Side-chain substitutions in a minibinder against CoaBC

A tyrosine on one of the target's helices was the landmark of this site, offering a broad aromatic surface with a tryptophan nearby. The target was the coenzyme A biosynthesis bifunctional protein CoaBC from Actinomycetes, possibly a single domain of it, and the binder was a 68-residue miniprotein. All structures and binding effects here were computed, so they are plausible guesses rather than measurements.

Target sequence: MSYDYILHVSDVARWPAALSNLGNLTQLGLAHGIVVIVNGTGVYALQGANDWTAQMEAAARAGVDFFACARSLANHEFVDGTLPEWLGQVPAAIPAIREWTKDGATYIKP

Starting binder: NLFIYDANDPESVRRMKAIMREIYDENGVVDPKFYARVFKYFRSRGATIQTIAAVLDQFLKELEAEQQ

Predicted starting complex, target first:
């Protein structure tokens, strides 16, 4: 699968900006070309149901793909079974980003 | 006694920053363990991720300013 946009969220404090970007892009009909990759402290937004995960779920239903870095999840002691169904995982965020940029995706860090 | 953490309540912010300071003083560094302790402490006491993230961002900016 080829992406047009990579949104990289590595800091939990940047989620409001990232979600605003997602909302705008999905309203423009661009959802199917977007991947969101989460690592670092960004993974704390994925812990249980909350207002931010509700917005992510809406974007996922519109076609946005979401991935978290498995190493970041382990480093921050995530509890099994608390992660959303729409969330994929990659072993490490940086190699995944590299592969996506090789396919022409624009890298954005909100 | 139930305390509700709210990023729009100055008393909540003050109390949260004081606890974050205690955790930082014990941990010695801002690393994954520090973050895990902060989130674990406040989530177990009913704070939302949004509230924790907002106040922690303020705390970290203040901490960085102290070290310049």
């Amino acid at each position: 699968m080829s992406y047009d946009y990579i949104l990289h969220v590595s800091d939990v404090a940047r989620w409001p900006a990232a979600l605003s970007n997602l909302g705008n892009l999905t309203q423009l009909g661009l959802a199917h070309g977007i991947v969101v990759i989460v690592n670092g402290t960004g993974v704390y937004a994925l812990q249980g149901a909350n207002d931010w995960t509700a917005q992510m779920e809406a974007a996922a239903r519109a076609g946005v793909d979401f991935f978290a870095c498995a190493r970041s999840l382990a480093n921050h002691e995530f509890v099994d079974g608390t992660l959303p169904e729409w969330l994929g995982q990659v072993p490490a965020a940086i190699p995944a980003i590299r592969e996506w940029t090789k396919d022409g995706a624009t890298y954005i860090k909100p | 006694n139930l305390f509700i953490y709210d990023a729009n309540d100055p008393e909540s912010v003050r109390r949260m920053k004081a606890i974050m300071r205690e955790i930082y003083d014990e941990n010695g560094v801002v690393d994954p363990k520090f973050y895990a302790r902060v989130f674990k402490y406040f989530r177990s006491r009913g704070a939302t991720i949004q509230t924790i993230a907002a106040v922690l961002d303020q705390f970290l900016k203040e901490l960085e300013a102290e070290q310049q």

The starting binder met the target with two helices. From helix 2, Y35 and F39 lay against that tyrosine, target Y44, while A36 made a backbone hydrogen bond to it and R43 hydrogen-bonded to the backbone of target Q47. From helix 3, I49, Q50 and A53 gathered around target W52, and D57 rested on target A13. Each step was made on the current lead, the best design up to that point.

Step 1. The substitution was F to V at binder position 39, where the phenylalanine had lain against target V12 and Y44. With valine included, the binder was predicted to underperform the starting design, which remained the lead. The variant could not be placed reliably on the target. A short, branched side chain probably failed to cover the surface that the ring had reached.

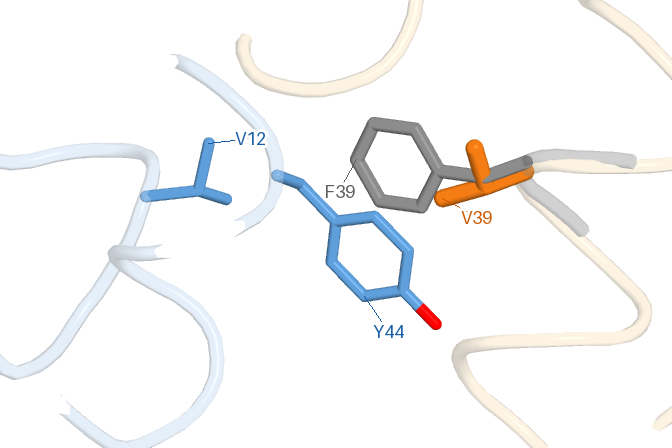
F to V at position 39 beside target V12 and Y44, with the old side chain gray, the new one orange and target residues blue. Only one of the repeated predictions is pictured each time, with dashes for its possible hydrogen bonds; only those that persist from model to model count as bonds in the text.

Step 2. Three substitutions came together: Y to L at position 35, F to A at 39 and Q to R at 50. The two rings had covered target T41, Y44 and V12, while the glutamine had hydrogen-bonded to target N50 and touched W52. Predicted binding dropped sharply, and the lead was unchanged. No dependable arrangement emerged. Stripping two rings from target Y44 was a plausible cause, though the arginine could also have contributed.

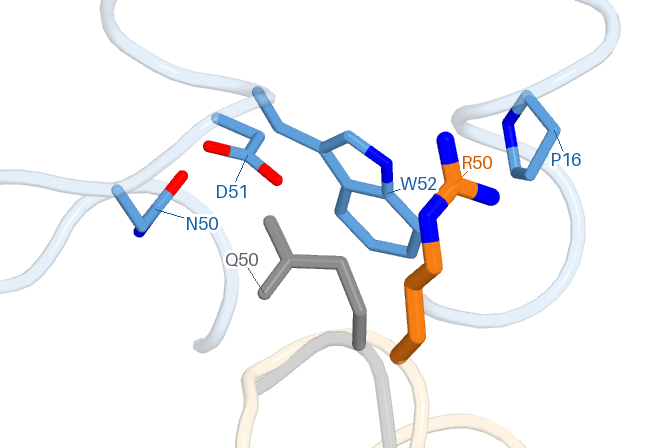
Q to R at position 50, with target P16, N50, D51 and W52.

Step 3. This step combined P to D at position 32, Y to H at 35 and Q to P at 50. Binder P32 had only grazed target Y44, N75 and H76, Y35 had leaned on target T41 and Y44, and Q50 had engaged target N50 and W52. Applied to the lead, the set strongly favored modelled binding, and all three were carried forward. D32 now rested against target H76, H35 kept the tyrosine's partners, and P50 sat against target N50 and W52 without the hydrogen bond. Binder R43 also settled against target Q47. A closer fit may have outweighed the lost bond, but no single substitution could be credited.

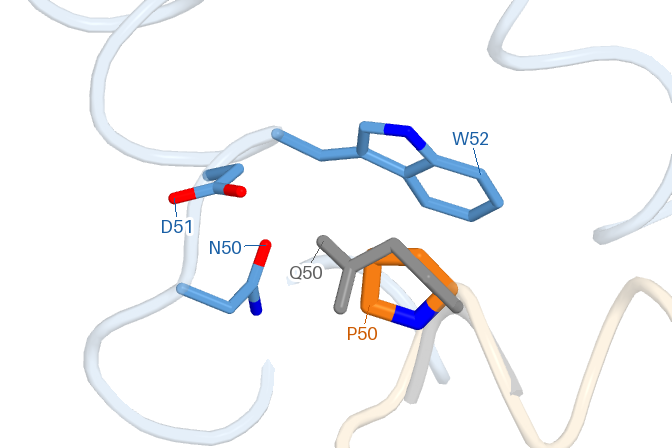
Q to P at position 50, with target N50, D51 and W52.

Step 4. D to E at position 57 lengthened the acidic side chain that touched target A13. With glutamate, computed binding weakened, so aspartate stayed. E57 still touched A13, and the contacts did not explain the loss.

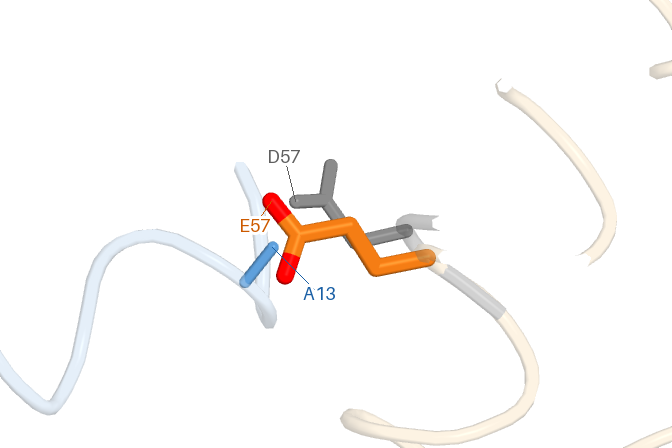
D to E at position 57, beside target A13.

Step 5. F to L at position 39 exchanged the ring lying on target V12 and Y44 for a large aliphatic group. The variant's predicted grip was far looser than the current lead's, and it was set aside. Its position on the target was uncertain. Since leucine and valine had both fallen short, hydrophobicity alone seemed insufficient, and the ring's flat face or reach probably mattered.

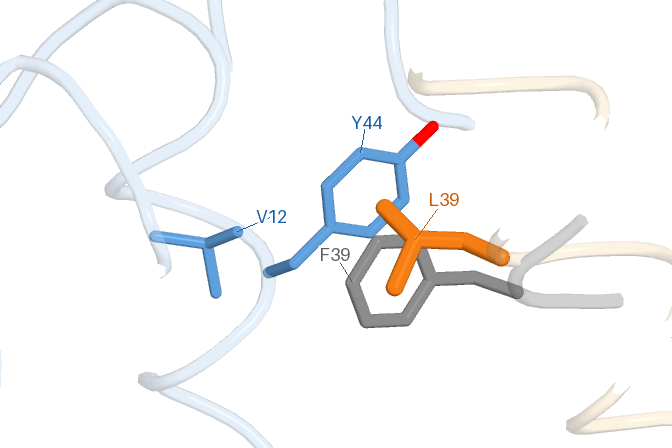
F to L at position 39, with target V12 and Y44.

Step 6. H to K at position 35 replaced the imidazole that sat against target T41 and Y44. In the prediction this strongly disfavored complex formation, and histidine was retained. There was no trustworthy geometry to inspect, but a flexible, charged chain was presumably a poor substitute for a compact ring beside the target tyrosine.

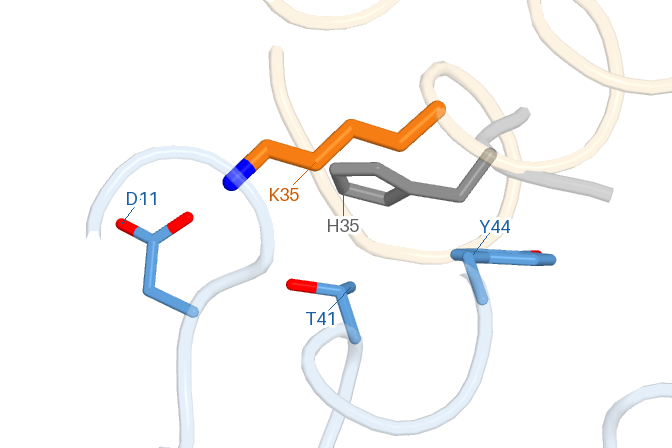
H to K at position 35, with target D11, T41 and Y44.

Step 7. The substitutions were H to F at position 35, P to Q at 50 and D to E at 57. On the target, the histidine had touched T41 and Y44, the proline N50 and W52, and the aspartate A13. Carrying all three, the binder was expected to trail the current lead, which stood. F35 touched target T41 but lost Y44, Q50 regained its hydrogen bond to target N50 while still meeting W52, and E57 stayed on target A13. Binder R43 no longer lay against target Q47. The restored bond evidently did not rescue a set whose glutamate had already been unfavorable alone.

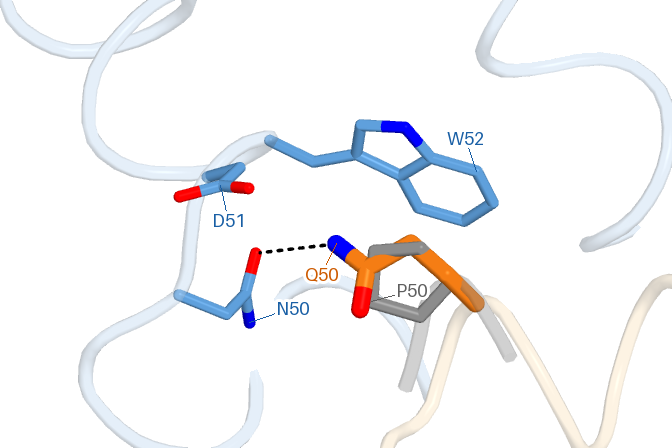
P to Q at position 50, with target N50, D51 and W52.

Step 8. I to F at position 49 enlarged a residue that, in the current lead, nestled against target A45 and W52. Modelled binding fell steeply, and isoleucine stayed. No clear binding mode was found. The rigid ring may have been the wrong shape for the space beside the tryptophan.

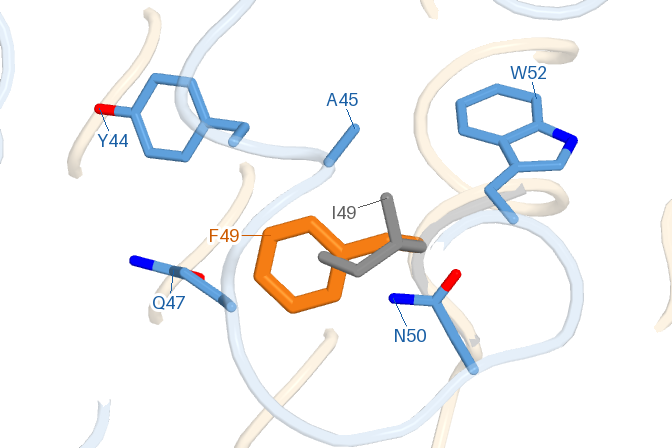
I to F at position 49, overlaid on the earlier design's pose, with target Y44, A45, Q47, N50 and W52.

Step 9. H to V at position 35 and F to L at 39 removed the rings on target T41, Y44 and V12, while D to R at 57 reversed the charge next to target A13. Together they heavily disfavored predicted binding, and none was kept. The new contacts could not be assigned. Leucine at 39 had been very costly alone, so this said little about the other two.

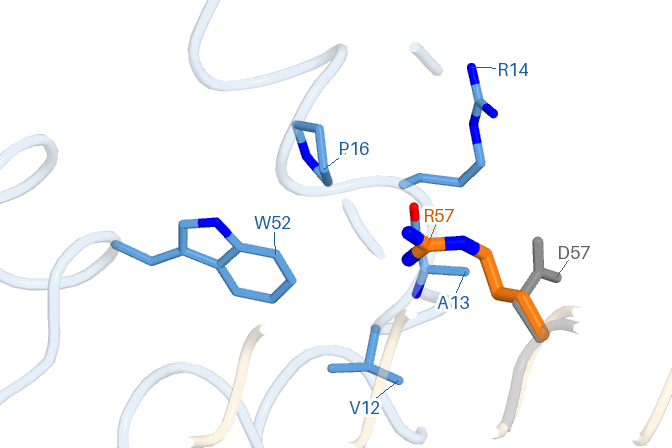
D to R at position 57, overlaid on the earlier design's pose, with target V12, A13, R14, P16 and W52.

Step 10. I to K at position 49 put a charged side chain where isoleucine had met target A45 and W52. With lysine, computed binding weakened greatly, and the lead was unchanged. The complex was too uncertain to interpret, although burying an amino group against these nonpolar neighbors would likely have been expensive.

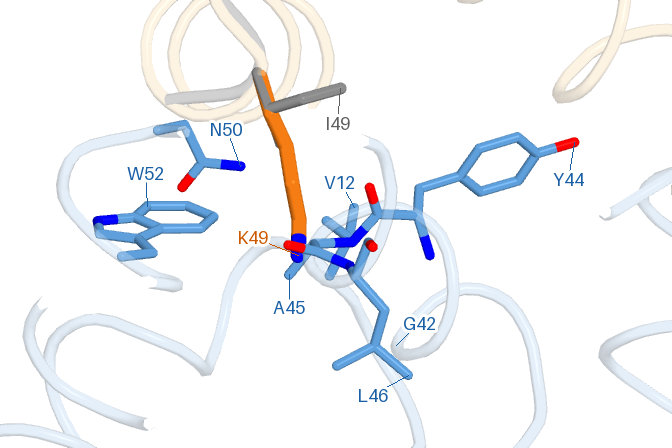
I to K at position 49, overlaid on the earlier design's pose, with target residues including Y44, A45 and W52.

Step 11. I to M at position 49 offered the same target pair, A45 and W52, an unbranched hydrophobic chain. This variant's modelled hold was much looser than before, with no well-defined placement, and it was dropped. Taken with phenylalanine and lysine, methionine suggested that the position depended on isoleucine's compact, branched shape as well as its nonpolar character.

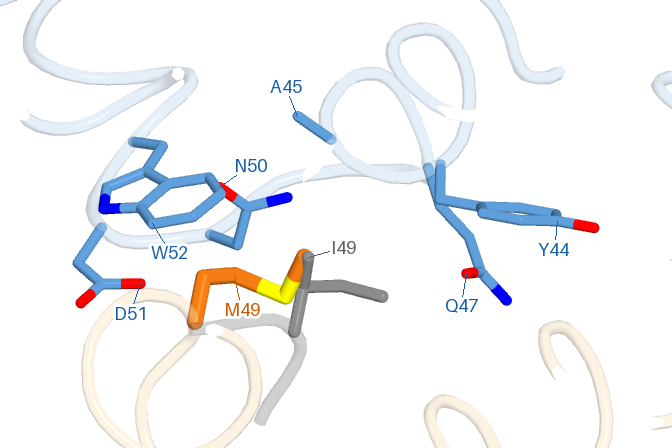
I to M at position 49, with target residues including Y44, A45, Q47 and W52.

Step 12. P to I at position 50 replaced the small ring resting on target N50 and W52. The change was predicted to work strongly against complex formation, so proline remained. No reliable contacts could be read. Proline often suits the first turn of a helix, and here it may have steadied the start of helix 3 while fitting where the bulkier isoleucine could not.

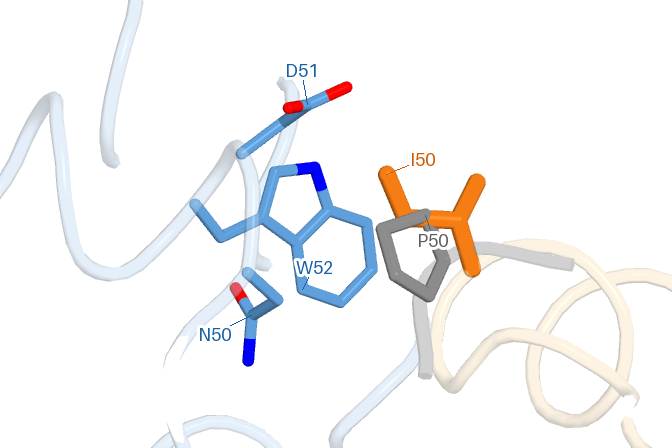
P to I at position 50, with target N50, D51 and W52.

Step 13. R to T at position 43 shortened and neutralized the side chain that had lain against target Q47. With threonine included, the binder was predicted to outbind the current lead, and it took over that role. T43 made no persistent contact with the target, so contacts did not account for the gain. Perhaps ordering and partly desolvating the long arginine had cost more than its contact returned.

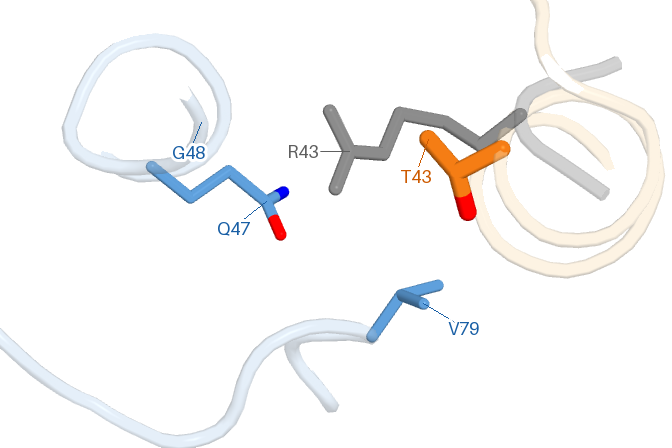
R to T at position 43, with target Q47, G48 and V79.

Step 14. This step joined D to I at position 32, H to Y at 35 and D to M at 57. The aspartates had touched target H76 and A13 respectively, and the histidine target T41 and Y44. Computed binding dropped a long way, and the set was discarded without yielding a credible bound structure. Losing a polar partner for target H76 might have mattered, but the three effects could not be separated.

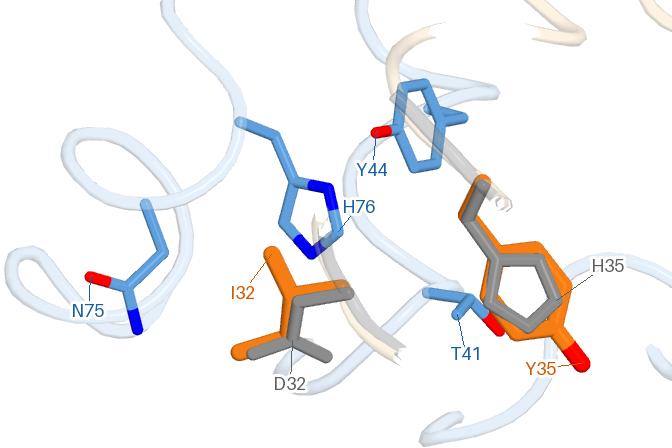
D to I at position 32 and H to Y at 35, with target T41, Y44, N75 and H76.

Step 15. The substitutions were D to K at position 32, F to A at 39 and K to L at 40. Binder D32 had met target H76, F39 had covered target V12 and Y44, and K40 had formed a salt bridge with target E77. Applied to the current lead, they strongly disfavored modelled binding and were not kept. The variant's placement was unresolved. Removing the ring fitted the earlier losses at 39, and leucine could not make the salt bridge, but each substitution's share was unknown.

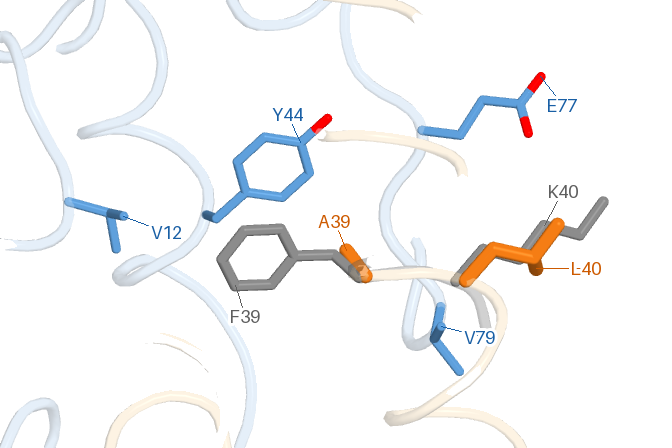
K to L at position 40 and F to A at 39, overlaid on the earlier design's pose, with target V12, Y44, E77 and V79.

Step 16. A to V at position 36 added two methyl groups to the residue that made a backbone hydrogen bond to target Y44. With valine, predicted binding improved greatly, and the variant became the lead. V36 preserved the bond and also reached target H76 and E77. It probably filled space that alanine had left empty, beside the target residues already engaged by binder D32 and K40.

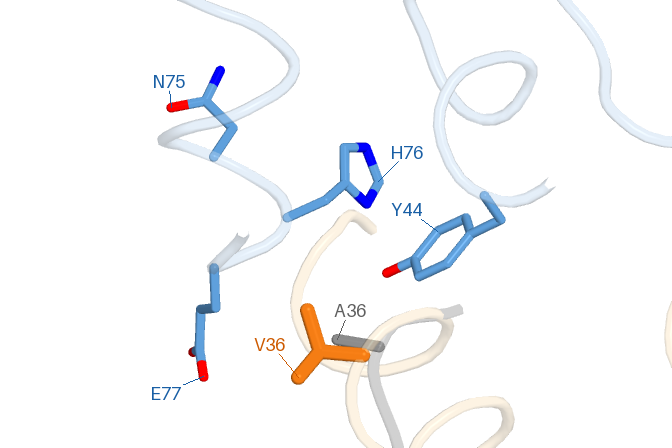
A to V at position 36, with target Y44, N75, H76 and E77.

The best design overall carried D32, H35 and P50 from step 3, T43 from step 13 and V36 from step 16. It was predicted to bind far better than the start, with a confidently modelled interface.

Final binder: NLFIYDANDPESVRRMKAIMREIYDENGVVDDKFHVRVFKYFTSRGATIPTIAAVLDQFLKELEAEQQ

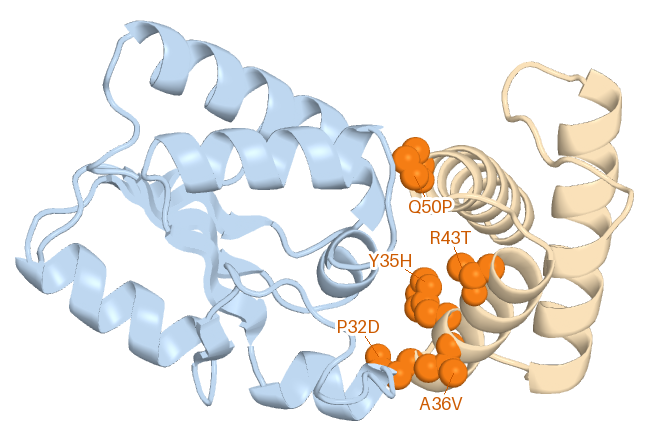
The whole final complex, with the target pale blue, the binder pale orange and the side chains that differ from the start as orange spheres.

The predictions favored a binder that fitted closely around target Y44 and W52. On helix 2, that meant phenylalanine at 39 against target V12 and Y44, histidine at 35 against target T41 and Y44, and valine at 36 reaching target H76 and E77. Binder D32 beside target H76 and K40 paired with target E77 completed that edge, though neither was tested alone. At 43, a small neutral threonine was preferred to arginine despite making no lasting contact. On helix 3, the favored residues were isoleucine at 49 against target A45, Q47 and W52, proline at 50 against target N50 and W52, and the shorter acid, aspartate, at 57 by target A13. Binder A53 touched target V12 and W52 but was never varied.

The predictions argued against aliphatic replacements at 39, lysine at 35, aromatic, charged or unbranched chains at 49, isoleucine at 50 and glutamate at 57. Even conservative exchanges were costly at 39 and 49, whereas a little extra bulk was favored at 36, where it added contacts and kept the existing hydrogen bond.